The surface that this nanobody covers on ThiS, a sulfur carrier protein from Moorella, consists mostly of loops, with a little helix and strand, and mixes charged side chains with hydrophobic ones. All structures and outcomes described here come from computational prediction and assessment of the interface, not from measurement.

Target sequence: MKVLLNGREEDVPTSVTIEQLLNSKKITPGAVIVVVNSEVVKRELWPDFVIKEQDQVEVIRIVGGG

Starting nanobody sequence: QVQLVESGGGLVQAGASLRLSCAASGSSPSIRIKRVGWYRQAPGKQRELVAAIRDVTGSTNYADSVKGRFTISRDRAKNMVYLQMNSLKPEDTAVYYCNFRYIYRATLSSSWGQGTQVTVSS

The predicted pose of the binder on its target:
Amino acid sequence: MKVLLNGREEDVPTSVTIEQLLNSKKITPGAVIVVVNSEVVKRELWPDFVIKEQDQVEVIRIVGGG
Amino acid sequence: QVQLVESGGGLVQAGASLRLSCAASGSSPSIRIKRVGWYRQAPGKQRELVAAIRDVTGSTNYADSVKGRFTISRDRAKNMVYLQMNSLKPEDTAVYYCNFRYIYRATLSSSWGQGTQVTVSS
Repeated sequence: MKVLLNGREEDVPTSVTIEQLLNSKKITPGAVIVVVNSEVVKRELWPDFVIKEQDQVEVIRIVGGG
Repeated sequence: QVQLVESGGGLVQAGASLRLSCAASGSSPSIRIKRVGWYRQAPGKQRELVAAIRDVTGSTNYADSVKGRFTISRDRAKNMVYLQMNSLKPEDTAVYYCNFRYIYRATLSSSWGQGTQVTVSS
């Protein structure tokens, strides 16, 4: 299925969660903030947050004092 | 935002079976189901978990008192949850409530139905 990831279209598995997406990209969970459709999604929700087709997902790296 | 309607309750004799249904409506593209389940409350007792399914994995959890007799199932396409209740006992008498725990606008929420009465006579 197609999603927007940091402004770029990407193919992801159907029923992929935020947690699984980050794992597939080898992103350290504590190093990022995830925003879906302009809403920050807290880390405790990532294992159950299924990404849907046409979702706008932003993965924002925490820098400086995060 | 999720509305739930339970059905399938009734009066039966011990040893009988019943199947409860829960229809969910009011879903939107922003809703992500985390857990669906059934709870029950007998008169003078606290509401207790009966069975639940974690939506992402399909893993189930059952109260010890119903293991081997009750089976929870989920039909995502129809947005339905079922509870098959076999070998019913008088102690299963209660109001049964459907519960959806879900993520809406990045916030964890719950919805409950109005309940359906199950009465098991000896």

Residues are numbered sequentially along each chain, not by an antibody convention. The covered patch includes target T17, E39, V41, L45 and most of the stretch from D48 to D55. All three binding loops of the nanobody, CDR1, CDR2 and CDR3, reach it. Every replacement is made in the binder, and each candidate is built on and compared with the best design so far, initially the starting nanobody.

What happens to predicted binding of the target when the binder carries R105K?

Result: Binding probably stays level, and the starting design is retained. In CDR3, R105 forms a salt bridge with target E39. Lysine keeps the positive charge but is shorter and only grazes E39. Since losing the bridge has no clear cost, it seems to contribute little.

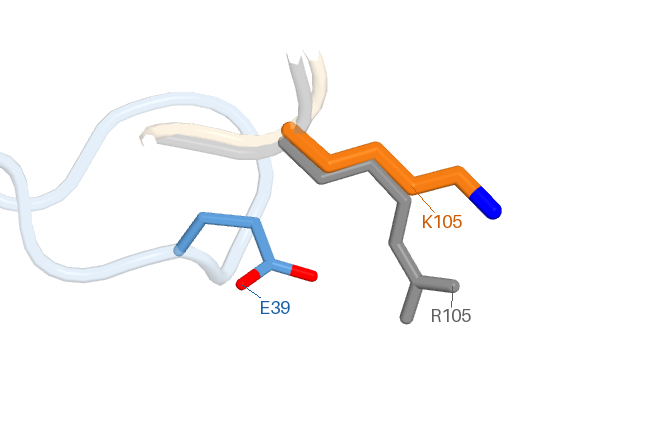
R105K is shown beside target E39, with the old side chain in gray, the new one in orange and the target in blue. Throughout, dashed lines are the polar contacts of just the one model drawn; the text counts only contacts that most of the models share.

True or false: the I31E/R54N variant is predicted to outperform the best design so far.

Result: False, it is predicted to underperform by a wide margin, and it is dropped. Binder I31 in CDR1 hydrogen-bonds through its backbone to target K52, while R54 in CDR2 forms a salt bridge with target D48. The candidate cannot be placed reliably on the target. Asparagine cannot supply the charge of arginine, and glutamate might unsettle a loop that held a hydrophobic residue, but the two effects cannot be separated here.

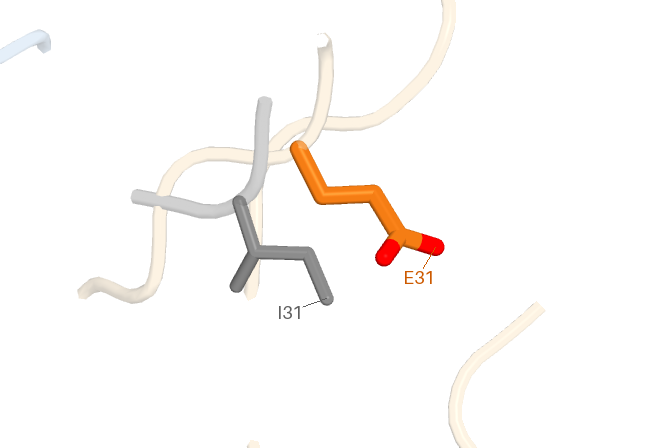
The I31E site is shown, with no target residue near enough to be drawn.

Is the R105H variant expected to be worse at binding than the best design so far?

Result: No, they are comparable in the prediction, so R105 stays. Histidine trades the salt bridge to target E39 for a hydrogen bond and packing against that same residue. Elsewhere in CDR3, binder L108 comes to rest on target L45. With arginine, lysine and histidine faring alike, the exact way this position meets E39 appears unimportant.

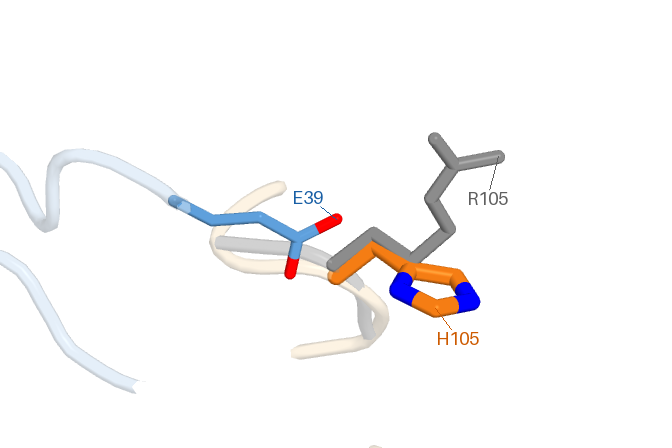
R105H is shown with target E39.

Can the R54V variant out-bind the best design so far in the prediction?

Result: No, it falls far short and is discarded. Valine is short and uncharged, so it cannot reproduce the salt bridge from this CDR2 position to target D48, and no dependable binding arrangement emerges. Here the loss of R54 is enough by itself to do the damage, which suggests that its long, positive side chain anchors the interface.

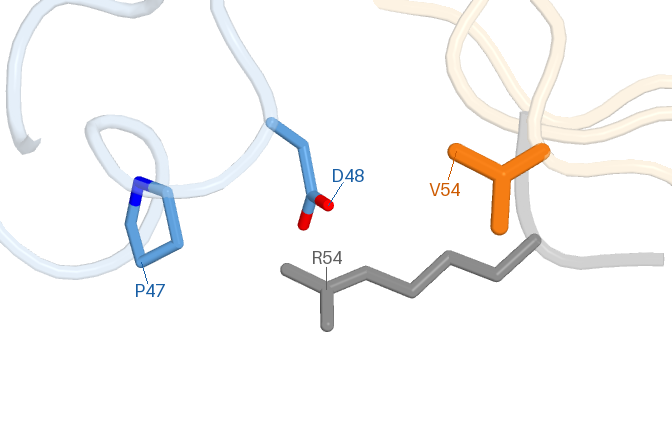
R54V is shown with target P47 and D48.

Does the P29H variant represent an improvement in predicted binding to the target?

Result: Yes, an improvement, and it becomes the best design so far. Binder P29 in CDR1 offers target K52 only a backbone hydrogen bond. H29 keeps that bond, packs against K52 and adds a hydrogen bond to the backbone of target E53. The gain plausibly comes from a polar ring that can both lie against a lysine and form hydrogen bonds, which the side chain of proline cannot make.

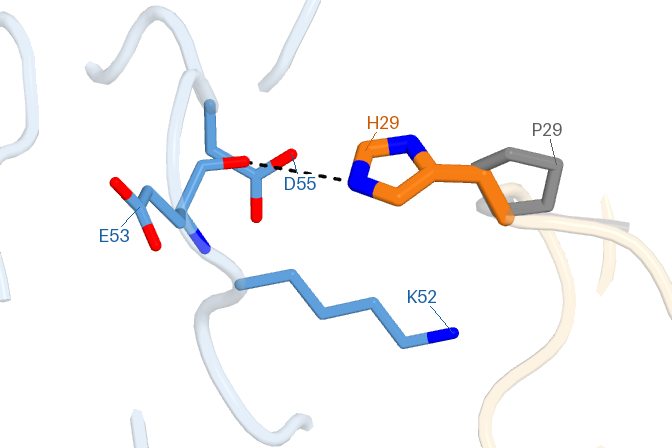
P29H is shown with target K52, E53 and D55.

What happens to modelled binding when the binder carries K34Y/R54Q?

Result: Binding probably deteriorates sharply, and neither replacement is kept. In the best design so far, binder K34 in CDR1 lies against target D48, and R54 both bridges to D48 and hydrogen-bonds to the backbone of target P47. The candidate has no trustworthy position on the target. It removes both positive charges from around this aspartate, a likely cause, although the share of each replacement is unknown.

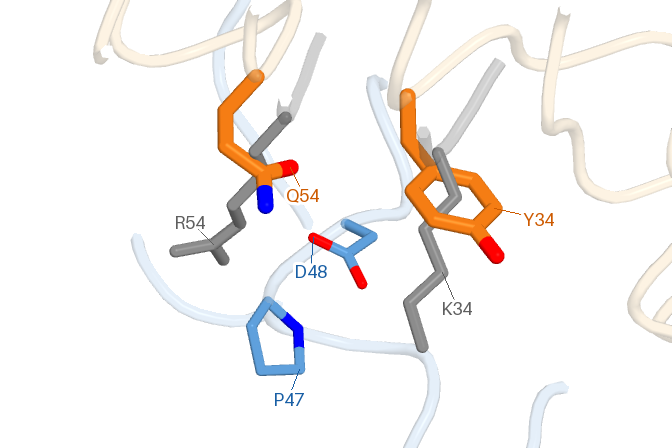
K34Y/R54Q is shown with target P47 and D48.

True or false: the S110D variant would outperform the best design so far in predicted binding.

Result: False, the two are predicted to tie, and S110 remains. Neither serine nor aspartate at this CDR3 position makes lasting contact with the target. The added negative charge presumably sits too far from the interface to matter.

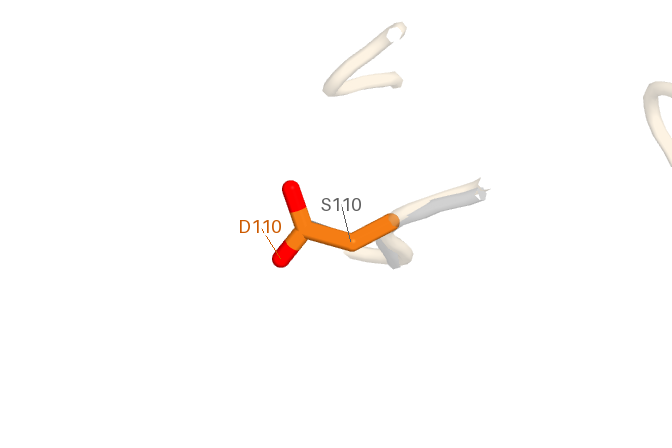
The S110D site is shown, with no target residue within drawing distance.

Is the Y104D variant predicted to be worse at binding than the best design so far?

Result: No, it is predicted to be better, and Y104D is carried forward alongside P29H. Neither the tyrosine nor the aspartate touches the target consistently, so the contacts do not explain the gain. Position 104 lies in CDR3 next to binder I103, which packs on target L45 and F49. An effect on the shape of that loop is possible but unproven.

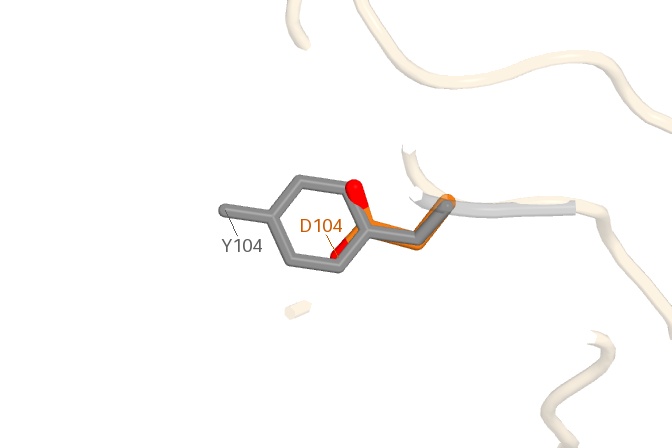
The Y104D site is shown, with no target residue close enough to appear.

Can the S30H/D55E variant be expected to out-bind the best design so far?

Result: Yes, it is expected to, and both replacements join P29H and Y104D. Binder position 30 is in CDR1, and binder position 55, distinct from the target's own D55, is in CDR2. Neither holds a steady contact with the target before or after, leaving the gain unexplained. Both adjoin residues that do make contact, so the effect may be indirect, and neither replacement can be credited alone.

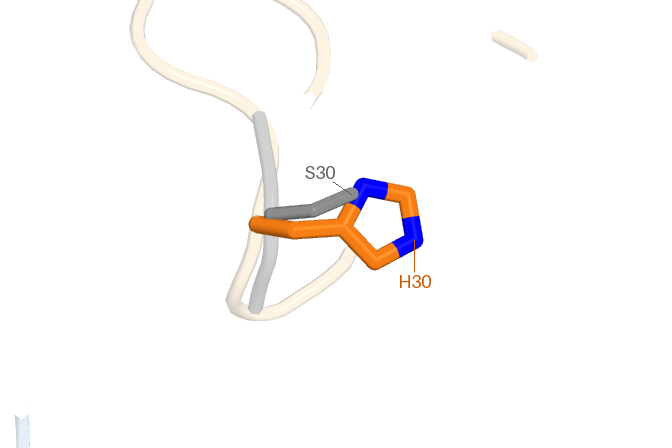
The S30H site is shown, with no target residue near enough to include.

Does the K34H variant represent an improvement in computed binding?

Result: No, a large regression, so K34 is retained. By now this CDR1 lysine forms a salt bridge with target D48 as well as packing on it. Histidine still packs there, but a hydrogen bond takes the place of the bridge. The lost charge, the awkward fit of a rigid ring, or both could be responsible; this candidate alone cannot distinguish them.

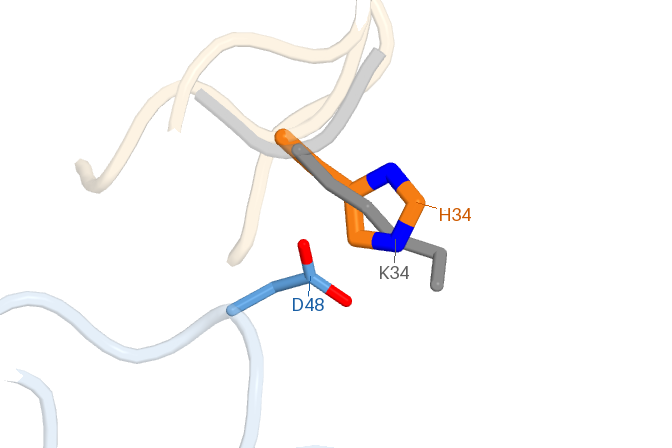
K34H is shown with target D48.

What happens to predicted binding when the binder carries S28D?

Result: Binding probably stays level, and the replacement is not adopted. Binder S28 in CDR1 makes a backbone hydrogen bond to target K52, whereas D28 hardly reaches that residue. An acid near a lysine might seem attractive, but no salt bridge forms. The lost hydrogen bond appears dispensable, perhaps because binder H29 and I31 also engage K52.

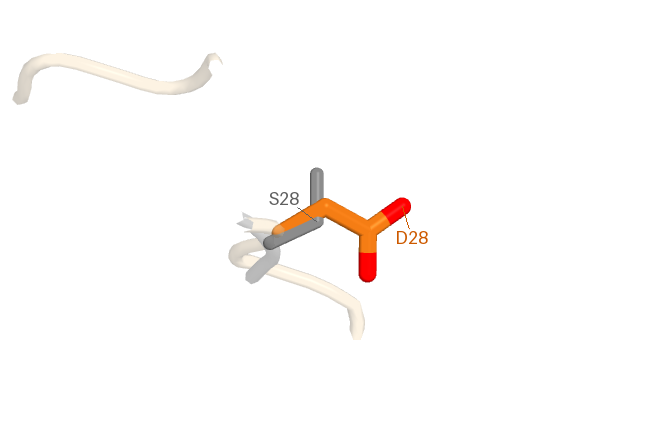
The S28D site is shown, with no target residue close enough to be drawn.

True or false: the K34S variant is expected to bind the target better than the best design so far.

Result: False, the prediction is a tie, and K34 stays. Serine still sits against target D48 but gives up the salt bridge, and binder R32 stops packing on target K52. The charge at position 34 is therefore not essential. This changes the reading of K34H: if a small neutral residue is tolerated, the trouble with histidine more likely lies in its bulk or shape.

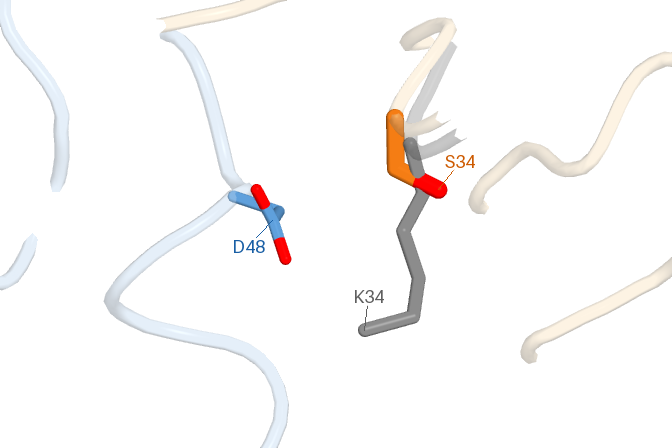
K34S is shown with target D48.

Is the R32D/R54E variant worse at binding than the best design so far, as modelled?

Result: Yes, far worse in the model, and it is set aside. Binder R32 in CDR1 packs on target F49 and K52, hydrogen-bonds to the backbone of V50 and forms a salt bridge with target D55. Binder R54 holds target P47 and D48. With both charges reversed, no credible complex is predicted. Acids would now face the target's aspartates, so repulsion is a reasonable inference, though the pair says little about R32D alone.

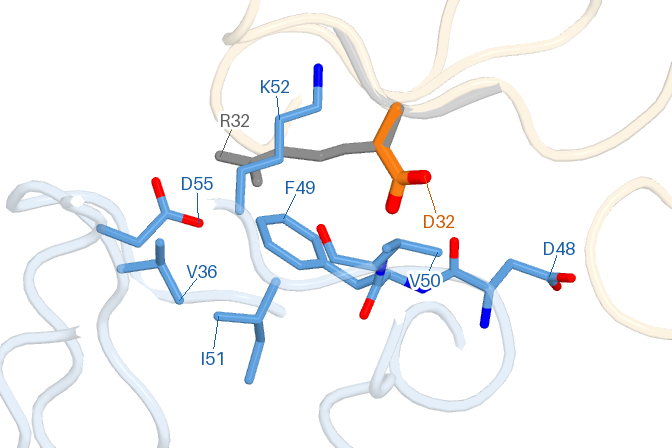
R32D is shown with the variant laid onto the earlier design's pose, near target residues including F49, V50, K52 and D55.

Can the I103V/L108Y variant out-bind the best design so far in the model?

Result: No, it falls well short, by a large predicted margin, and is not kept. In CDR3, I103 rests on target L45 and F49, and L108 also rests on L45, forming a small hydrophobic cluster. The candidate's placement on the target is uncertain. Shrinking one side chain while enlarging the other may spoil the fit, but either replacement could be at fault.

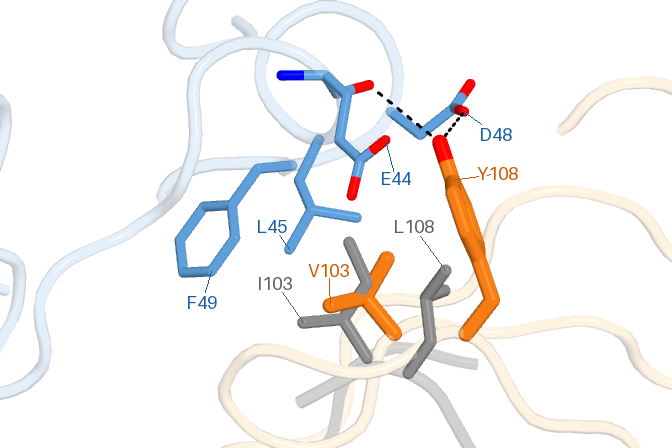
I103V/L108Y is shown with target E44, L45, D48 and F49.

Does the R32H variant represent an improvement in expected binding to the target?

Result: No, a severe regression in the prediction, and R32 is kept. Histidine preserves the packing on target F49 and K52 and the hydrogen bond to the V50 backbone. What disappears is the salt bridge to target D55. This points to the reach and positive charge of arginine as the important features, since histidine is shorter and mostly neutral.

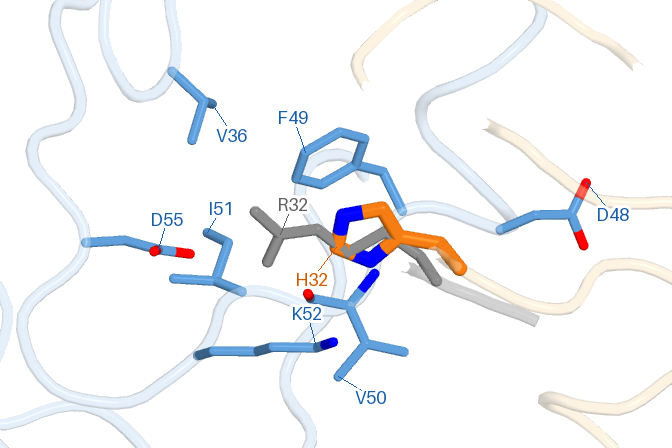
R32H is shown among target residues including F49, V50, K52 and D55.

What happens to computed binding when the binder carries I103V?

Result: Binding probably deteriorates a great deal, so I103 stays. Valine packs on the same target residues, L45 and F49, so the contacts alone do not account for the drop. It is one carbon smaller than isoleucine and may fill the hydrophobic space less snugly. This replacement could have been enough to sink I103V/L108Y, leaving the effect of L108Y unknown.

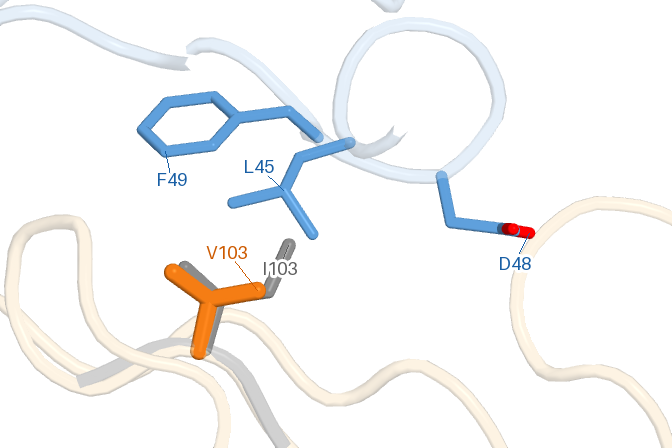
I103V is shown with target L45, D48 and F49.

True or false: the I103R variant would outperform the best design so far in modelled binding.

Result: False, it is predicted to do much worse and is discarded. Where isoleucine packs on target L45 and F49, arginine brings a long, charged side chain, and the binder no longer has a convincing placement. Nearby target D48 evidently offers no rescue. Together with the valine result, this suggests that the site needs both hydrophobic character and the right size.

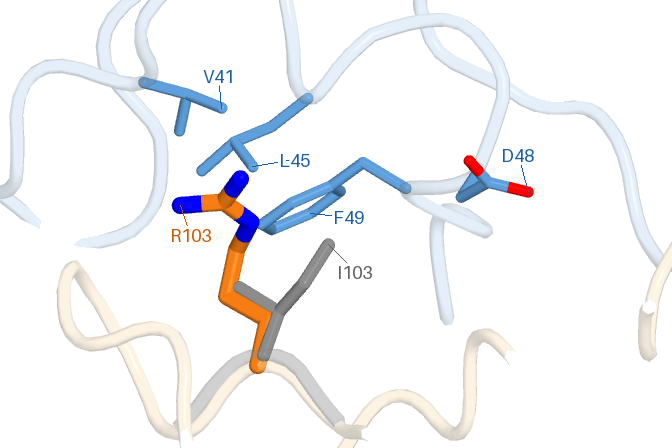
I103R is shown with the variant laid onto the earlier design's pose, beside target V41, L45, D48 and F49.

Is the R32Y variant predicted to be worse at binding than the best design so far?

Result: Yes, much worse in the prediction, so arginine remains. No reliable complex is obtained in which to trace new contacts. Tyrosine could in principle pack on target F49 as R32 does, but it cannot form the salt bridge to target D55. Every alternative tried here lacks a firm positive charge, which supports the importance of that bridge.

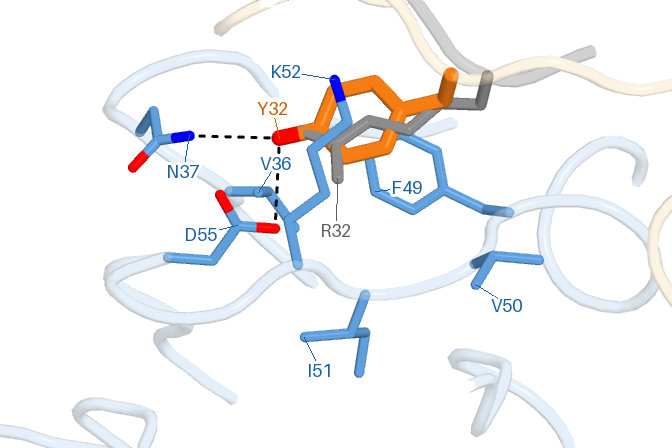
R32Y is shown among target residues including F49, V50, K52 and D55.

Can the K34D variant be expected to out-bind the best design so far?

Result: No, it is expected to fall far short, and it is not adopted. The lysine that packs and pairs with target D48 becomes an acid, and the prediction cannot settle on a binding arrangement. Given that neutral serine is tolerated, repulsion from D48 is a likelier explanation than the missing salt bridge.

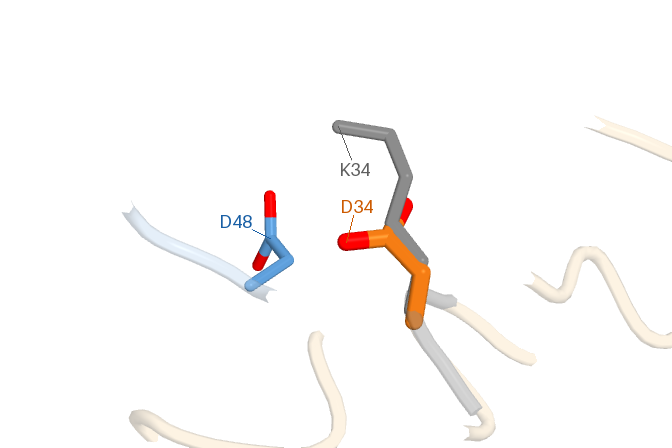
K34D is shown beside target D48, with the variant laid onto the earlier design's pose.

The best design overall carries P29H/S30H/D55E/Y104D. It is predicted to bind far better than the starting nanobody, and its interface is modelled with confidence.

Final sequence: QVQLVESGGGLVQAGASLRLSCAASGSSHHIRIKRVGWYRQAPGKQRELVAAIREVTGSTNYADSVKGRFTISRDRAKNMVYLQMNSLKPEDTAVYYCNFRYIDRATLSSSWGQGTQVTVSS

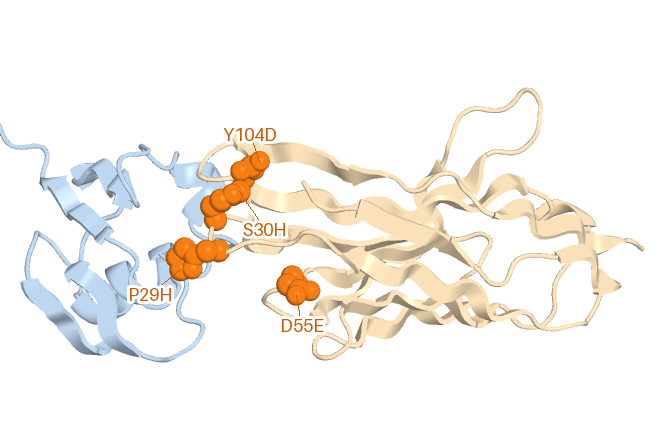
The whole final complex is shown with the target in pale blue, the binder in pale orange and the side chains that differ from the start as orange spheres.

For this target, the predictions favor a binder built around R32, R54 and I103. The long, positive arginines pair with target D55 and D48 respectively and also hydrogen-bond to the target backbone, while isoleucine fits against target L45 and F49. Histidine is favored over proline at binder position 29, where in the final design it packs on target K52 and hydrogen-bonds to target D55. Binder V56 on target T17 and D48, A106 on V41 and L108 on L45 add packing, though none is tested alone.

Position 34 accepts lysine or a small serine, while the replacements tried at 28, 105 and 110 make little difference. Y104D and the S30H/D55E pair are favored without any direct contact to explain them. The predictions argue against replacing either anchoring arginine, putting an acid or a bulky ring at position 34 next to target D48, and shrinking or charging the side chain at position 103.